Shaping a minibinder against a Nitrosomonas Rap1a domain protein

A tyrosine, offering both an aromatic ring and a hydrogen-bonding hydroxyl, marked the binding site on this Rap1a immunity protein domain-containing protein from Nitrosomonas. The site was largely helical, with nonpolar patches bordered by charged residues. Every structure and outcome here came from a prediction model, and real binding may differ.

Target sequence: MKKLIFFLAMMFCQYAIAADGNLIYQNCRSESQVVRASCVGYIQGLLAGYPWGFGKGMSASRQLLEVAGANGSEILVKYDQIALPVALRVGAGFCTSSSKGLTVEQTTDIVINYLRNNPQLRNHPSYELVMTAMEEAFPLDNCKDQ

Starting binder, 91 residues: MVDFEKRQLEQMLKELAEEPLSEKEKFIFIILYVVGRSIADGVDVNEVAEVAIDYLKENGFDDKAELSSEVDWDKIANPDFGPAELKKYLQ

Modelled complex:
Amino acid sequence: MKKLIFFLAMMFCQYAIAADGNLIYQNCRSESQVVRASCVGYIQGLLAGYPWGFGKGMSASRQLLEVAGANGSEILVKYDQIALPVALRVGAGFCTSSSKGLTVEQTTDIVINYLRNNPQLRNHPSYELVMTAMEEAFPLDNCKDQ
Amino acid sequence: MVDFEKRQLEQMLKELAEEPLSEKEKFIFIILYVVGRSIADGVDVNEVAEVAIDYLKENGFDDKAELSSEVDWDKIANPDFGPAELKKYLQ
């Protein structure tokens, strides 16, 4: 019963997308300034949007806990003080504090090098590969300061 | 869920295990994490919310029987949360 609910929720998160790592690898290395700019824009948009979109999801999730009758309860306090801060840091996908100060060019190079070193993975969805490159470079364990 | 997001969920589980939380509280928070991830990934809020609310009812967190008639799903799907709020957590 509880495993069925968990399994169903996880199944809804498995979507395929059209763009893959071959496109990113090609575009970020293009001799065309416009094509390179589109790749850089994609990477920067994803790195900003991924944690922001998750923050919105967690805000919705908090509202569900409130609607379920948790208003003014100890569990809602624990959610705000413990669960939400952990979730927002983990849900960013990589240790953002370790990436502080990185230039756009350095970030792009991290993604290009990951794709260069993993040609067998380039047919995977582009967002997965970009986020995995950042996770490899800045592991979440580097951010565990509680 | 793609492998990347599975590793995030595993990290969430690992870090919650270190907190002073009951097993029931940990499980509720993991469900809400998965719900939040699903909504962020574009899963229909009504589908995910119904499952999550049913689970919360089974665990004593619901005085509302008619969730879909009482909840403003447009505001839940579009909460007022922006980059400034997020920066408080991603220092």
């Amino acid at each position: 019963m509880k495993k069925l609910i968990f399994f169903l929720a996880m199944m809804f998160c498995q979507y395929a997308i059209a763009a893959d790592g071959n496109l990113i690898y090609q575009n970020c290395r293009s001799e065309s300034q416009v094509v390179r700019a589109s790749c850089v824009g994609y990477i920067q948009g994803l790195l900003a949007g991924y944690p922001w979109g998750f923050g919105k999801g967690m805000s919705a999730s908090r509202q569900l806990l409130e609607v379920a009758g948790a208003n003014g309860s100890e569990i809602l306090v624990k959610y705000d003080q413990i669960a939400l801060p952990v979730a927002l840091r983990v849900g960013a996908g990589f240790c953002t504090s370790s990436s502080k100060g990185l230039t756009v060019e350095q970030t792009t190079d991290i993604v290009i090098n990951y794709l260069r070193n993993n040609p067998q993975l380039r047919n995977h969805p582009s967002y997965e590969l970009v986020m995995t490159a950042m996770e490899e470079a800045f592991p979440l364990d580097n951010c565990k300061d509680q | 869920m793609v492998d990347f997001e599975k590793r995030q969920l595993e990290q969430m589980l690992k870090e919650l295990a270190e907190e002073p939380l009951s097993e029931k509280e940990k499980f509720i928070f993991i469900i809400l994490y998965v719900v939040g991830r699903s909504i962020a990934d574009g899963v229909d809020v009504n589908e995910v919310a119904e499952v999550a609310i049913d689970y919360l009812k089974e665990n004593g967190f619901d005085d509302k029987a008619e969730l879909s008639s009482e909840v403003d799903w447009d505001k839940i799907a579009n909460p007022d949360f922006g980059p400034a709020e997020l920066k408080k957590y991603l220092q």

The binder's first helix ran past the target's Y50, V86 and V90, and its second lay against the target's F54, S61, I75 and Y79. Each design was built from, and compared with, the best so far, called the reference. Replacements always refer to the binder.

Design 1 combined E5D and Q11H. E5 had hydrogen-bonded to the target's Y50, while Q11 had rested on the target's V90 and L140 and hydrogen-bonded to its D141. The modelled interface deteriorated. The binder shifted and both bonds disappeared, although H11 kept the nonpolar contacts. The shorter aspartate and stiffer histidine may have been unable to reach their partners.

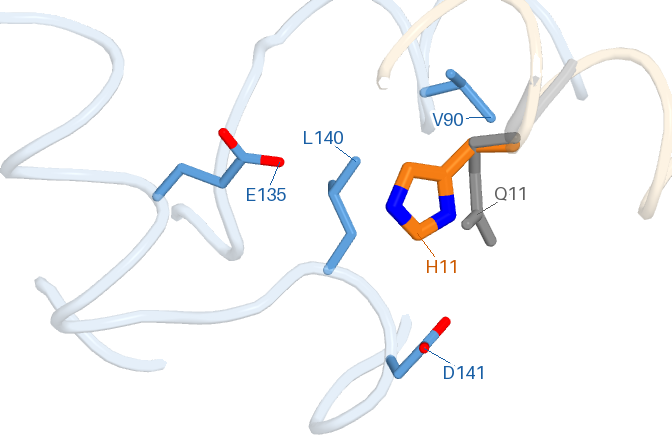
Q11H near the target's V90, L140 and D141, with the old side chain gray, the new one orange and target residues blue. The close-ups each come from a single predicted structure, whose polar contacts are dashed; the discussion ignores those that don't recur across predictions.

Design 2 paired E5D, again at the partner of the target's Y50, with Y89W, at a position without steady target contact. It underperformed in silico. Neither new residue held a contact, and in the shifted pose the binder's F4 also left Y50. Shortening residue 5 was a plausible cause, though it was never tested alone.

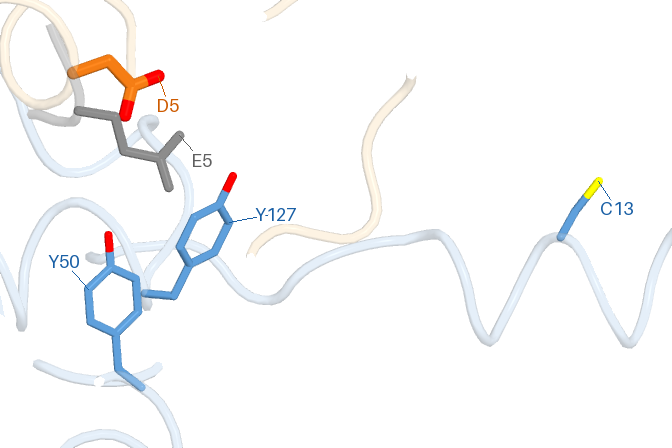
E5D near the target's Y50 and Y127.

Design 3 carried L67V and F81E, whose original side chains had only grazed the target's V67 and W52, respectively. The calculation favored it, and it became the reference. Neither new residue touched the target steadily, but the binder settled differently: its G36 backbone bonded to the target's S61, and its L90 reached the target's I75. Any benefit was probably indirect.

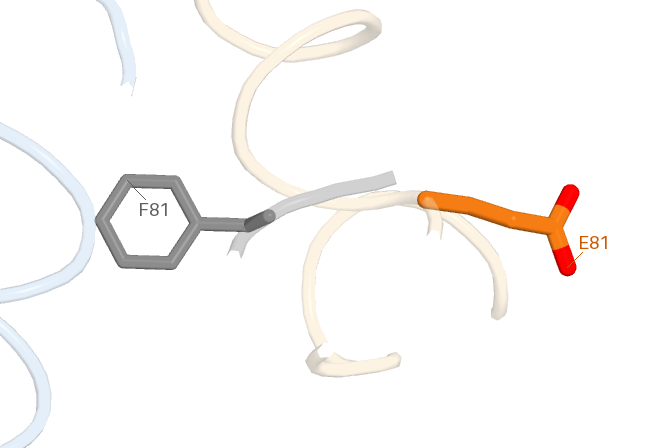
F81E, with the old binder laid onto the new pose and no target residue close enough to draw.

Design 4 introduced F29D and L86Y. F29 had lain among the target's I75, K78, Y79 and A83, and L86 against the target's L64, L65 and A68. The predicted effect was strongly negative. No reliable pose emerged, so new contacts could not be read. Burying a carboxylate is costly, and tyrosine may have crowded the leucine's space; either could have been responsible.

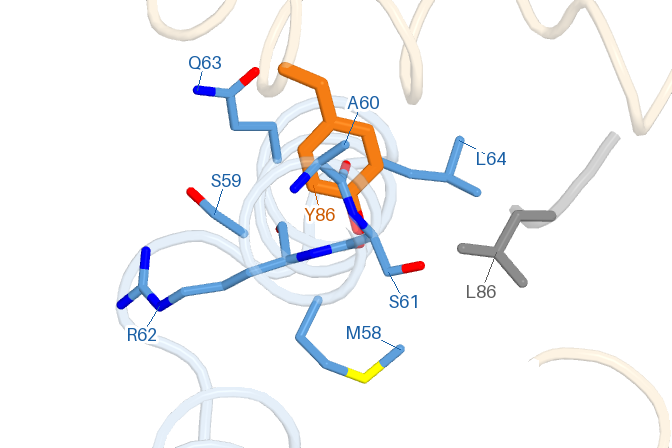
L86Y laid onto the earlier design's pose, near the target's S61, R62 and L64.

Design 5 tried F29W in that same patch, with P83I, where proline had touched the target's L64, V67 and A68. The calculation was essentially indifferent, and the reference stayed. W29 kept the old contacts and added the target's I82, while I83 kept the proline's partners. Both sites seemed to tolerate larger hydrophobic groups, though hydrogen bonds from the first helix were lost.

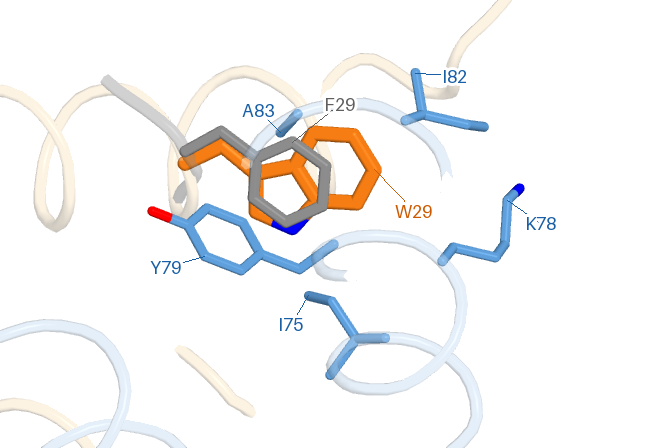
F29W among the target's I75, K78, Y79, I82 and A83.

Design 6 brought E15K and L32V. E15 had formed a salt bridge with the target's R89 and touched its V86 and K144; L32 had nestled among the target's S61, L64, L65 and Y79. The modelled interface deteriorated sharply. The pose moved, K15 retained only V86, and V32 lost L64. A positive charge near R89 and K144 was probably unwelcome, and valine offered less reach.

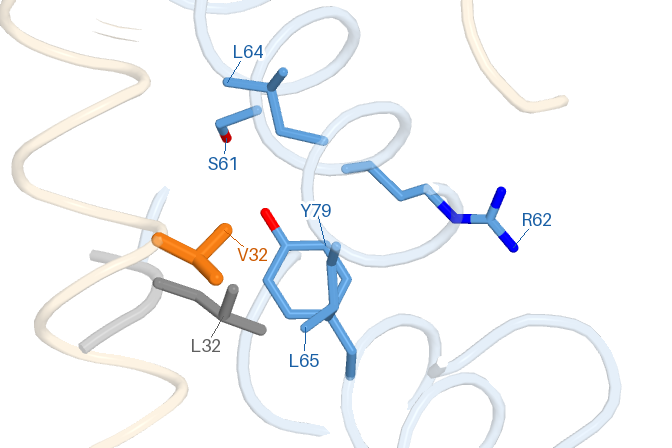
L32V beside the target's S61, L64, L65 and Y79.

Design 7 made the replacements Q8Y and G36S. Q8 had hydrogen-bonded to the target's Y50 and touched its G93, and the G36 backbone had bonded to the target's S61. This pair was disfavored by the calculation. Y8 met only the target's V90, and S36 pressed against the target's G57 and M58. Both hydrogen bonds were gone, perhaps because the added bulk disturbed a close fit.

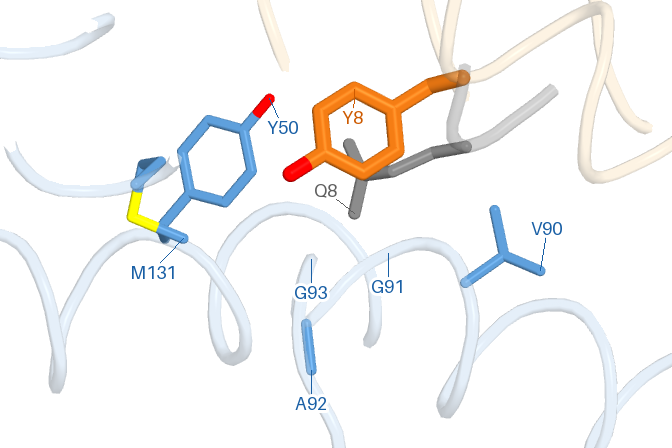
Q8Y near the target's Y50, V90 and G93.

Design 8 combined Q8M, E23L and E25D. Q8 had bonded to the target's Y50, E23 had no steady partner, and E25 had leaned on the target's I75 and K78, forming a salt bridge with the latter. It underperformed badly in silico. In the shifted pose, M8 left Y50 for the target's V90, G93 and L140, and L23 stayed free. D25 kept the bridge but packed only against I75. The lost Y50 bond may have contributed, but the contacts did not explain so large a drop.

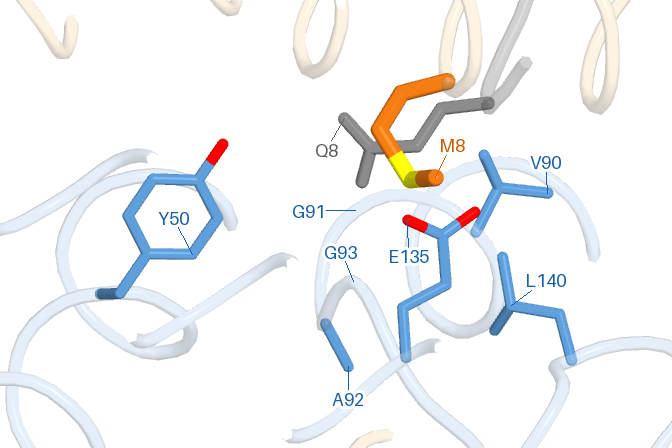
Q8M near the target's Y50, V90, G93 and L140.

Design 9 tested K14E and L16F. K14 had formed a salt bridge with the target's D141, despite lying near its K144, and L16 had touched the target's A83. The predicted effect was negative. F16 added the target's V86, but E14 had no steady contact. The extra packing apparently did not make up for placing an acid near D141.

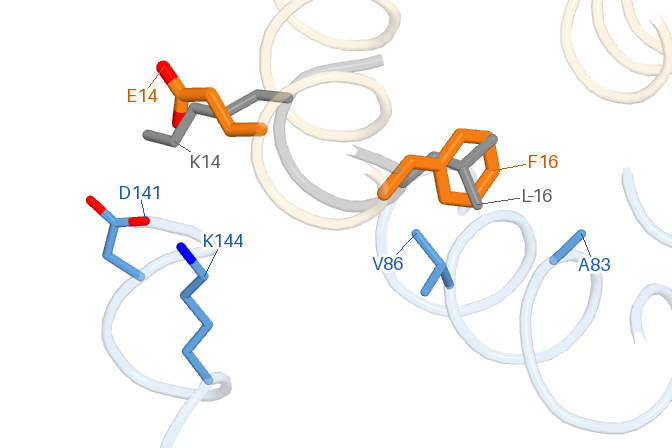
L16F and K14E near the target's A83, V86, D141 and K144.

Design 10 carried Q11R and E19Q. Q11 had contacted the target's V90, L140 and D141, and E19 the target's I82. The calculation disfavored it. R11 formed a salt bridge with D141 and Q19 kept I82, yet the binder shifted, its E5 losing the target's Y50 and its F4 the target's E135. An attractive new charge pair may have come at the expense of the surrounding fit.

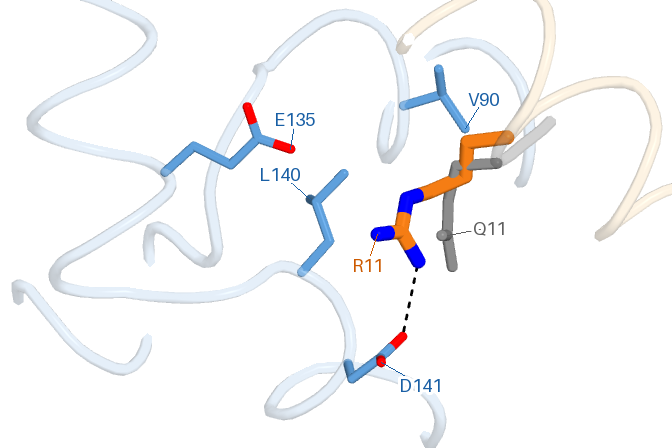
Q11R beside the target's V90, L140 and D141.

Design 11 introduced Q8L, Q11I and E19M. The glutamines had hydrogen-bonded to the target's Y50 and D141, respectively, and E19 had rested on its I82. The modelled interface deteriorated. The pose changed, and although L8 still touched Y50 and M19 still touched I82, I11 held only the target's V90. Nonpolar side chains could not supply the glutamines' bonds, a likely part of the cost.

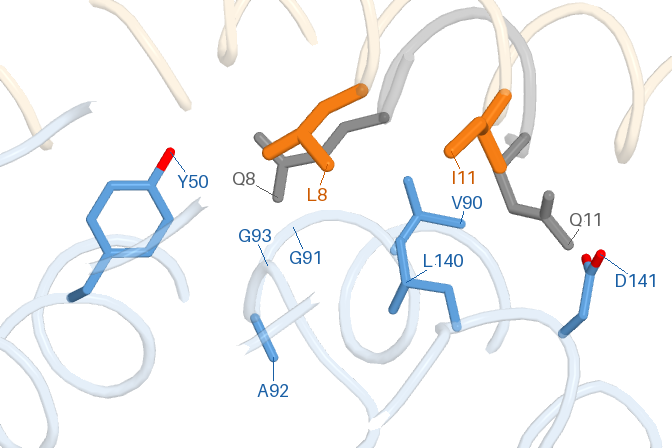
Q8L and Q11I near the target's Y50, V90, L140 and D141.

Design 12 combined I28V, D54E and K64L. Of the original residues, only I28 had a steady partner, the target's I75. It outperformed the reference in silico and took its place. V28 kept I75, and the other new residues stayed out of contact. Elsewhere, the binder's M12 gained the target's F54 and V90, and its Y33 bonded to the backbone of the target's A83. Subtle repacking may have helped, even though the binder's E5 lost its bond to the target's Y50.

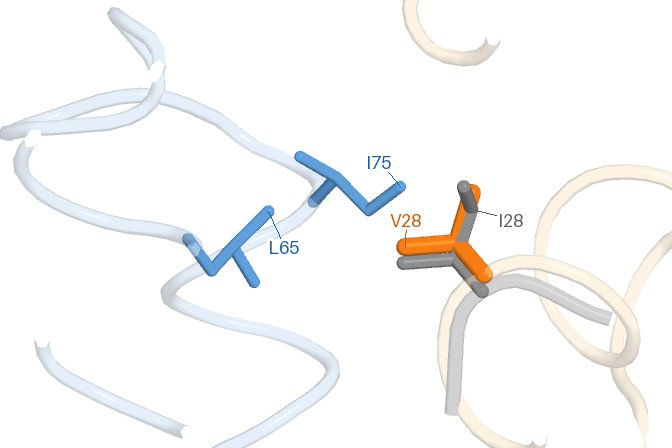
I28V near the target's L65 and I75.

Design 13 paired E5D with E15Y. By now E5 only brushed the target's Y50 and Y127, while E15 still touched the target's V86 and bridged to its R89. The predicted effect was negative. Y15 packed widely and bonded to the target's backbone at L140, D141 and C143, but the salt bridge was gone, and D5 sat near the target's like-charged E135. The less suitable charges may have outweighed the added contacts.

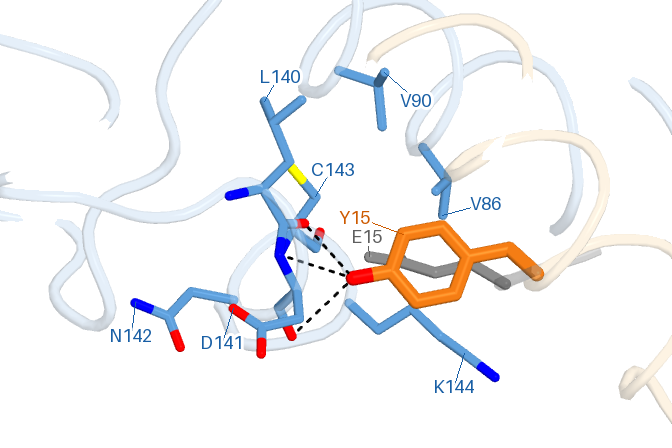
E15Y among the target's V86, V90, L140, D141, C143 and K144.

Design 14 brought R7F and E25K. R7 had a hydrogen bond to the target's T132 and a salt bridge with its E135; E25 had packed against the target's I75 and bridged to its K78. The calculation strongly disfavored the pair. The model could not place the binder reliably. Presumably both bridges were forfeited, with lysine now facing lysine, but their separate costs remained unknown.

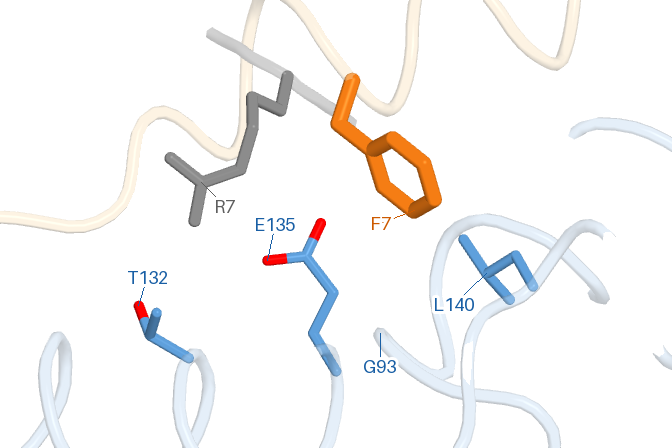
R7F laid onto the earlier design's pose, near the target's T132 and E135.

Design 15 tried V2W and A40T. V2 had touched the target's Y127 and E128, and A40 the target's F54. It performed about level with the reference in silico and was not kept. W2 added the target's P125 and a hydrogen bond to Y127, and T40 stayed on F54. The binder's F4 traded partners, so gains and losses may have cancelled.

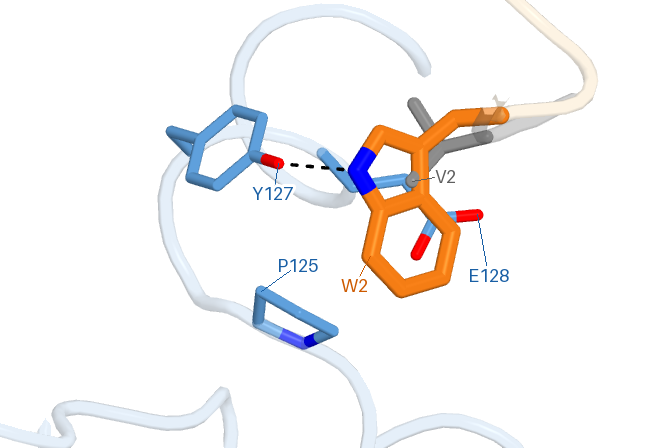
V2W beside the target's P125, Y127 and E128.

Design 16 combined E5R, R7Q and L90K. E5 had skimmed the target's Y50 and Y127, R7 had engaged its T132 and E135, and L90 had lain against its L65 and A68. The modelled interface deteriorated severely. In a shifted pose, R5 bonded to Y127 and bridged to the target's E128, but Q7 scarcely reached E135 and K90 lost steady contact. The new bridge apparently could not offset the loss of the old one and of the leucine's packing.

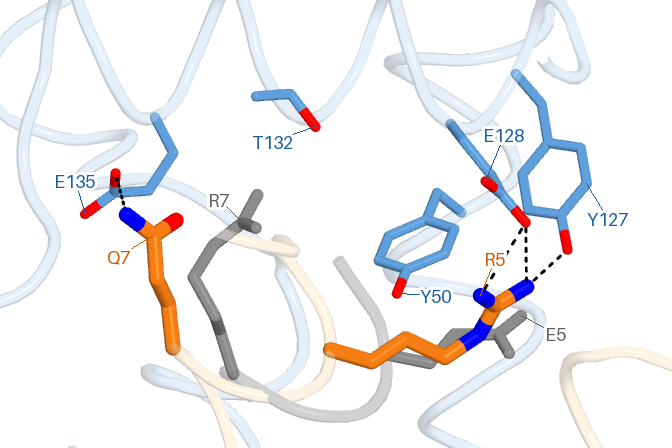
E5R and R7Q near the target's Y127, E128, T132 and E135.

Design 17 carried Q11F and V28A. Q11 had rested on the target's V90, and V28 on its I75. It underperformed in silico. F11 added the target's L140, while A28 hardly reached I75. Alanine may have been too small, although every design that replaced Q11 had also fallen short.

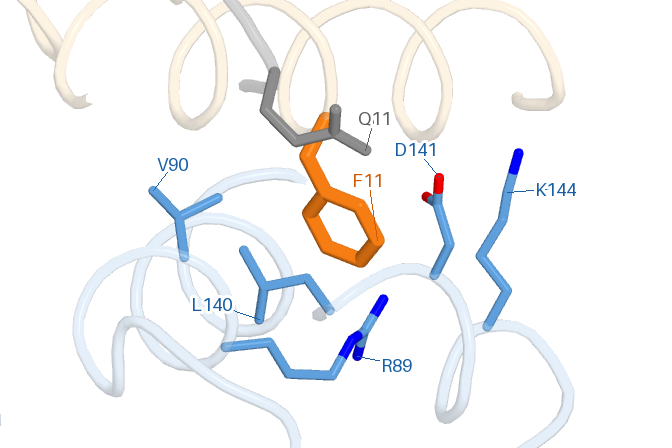
Q11F near the target's V90, L140 and D141.

Design 18 introduced R37M and K87N. R37 had hydrogen-bonded to the target's Y50 and packed against its F54, while K87 had grazed its A68. The predicted effect was positive, and both replacements were kept. M37 stayed on F54, the binder's D41 picked up a bond to Y50, and N87 bonded to the backbone of A68. Methionine plausibly suited the aromatic surface, with Y50 still given a polar partner, but neither replacement was tested alone.

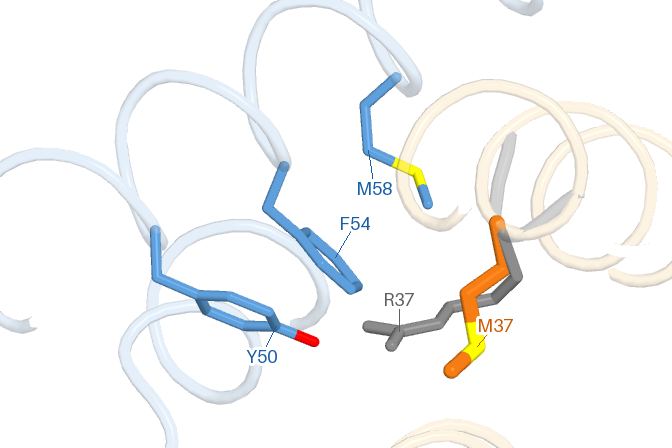
R37M beside the target's Y50, F54 and M58.

Design 18 was the best overall, carrying I28V, R37M, D54E, K64L, L67V, F81E and K87N. Its interface was confidently predicted, and it far outperformed the starting binder in silico.

Final binder: MVDFEKRQLEQMLKELAEEPLSEKEKFVFIILYVVGMSIADGVDVNEVAEVAIEYLKENGFDDLAEVSSEVDWDKIANPDEGPAELNKYLQ

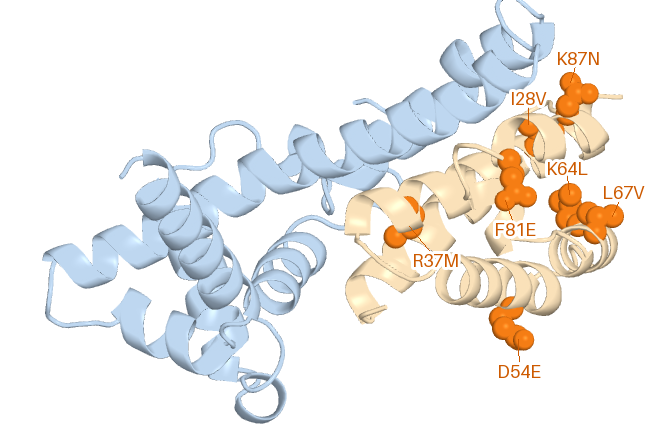
The final complex, with the target pale blue, the binder pale orange and side chains that differ from the start as orange spheres.

Since replacements always came in groups, the lessons for single positions remained inferences. The predictions favored a hydrophobic core: an aromatic residue at binder position 29 against the target's I75, Y79 and A83, valine or isoleucine at 28, and leucines at 32, 86 and 90 around the target's L65. Methionines at 12 and 37 covered the target's F54, while the target's Y50 took hydrogen bonds from the binder's Q8 and D41. The favored designs also kept glutamine at 11, glycine at 36 and a short polar side chain, in the best case, at 87.

Around that core, the predictions favored complementary charges, with the binder's R7, K14, E15 and E25 facing the target's E135, D141, R89 and K78, respectively. They disfavored designs that removed or reversed those charges, put charge into the nonpolar patches or replaced Q8, and extra contacts from a larger side chain were not enough to improve the modelled interface.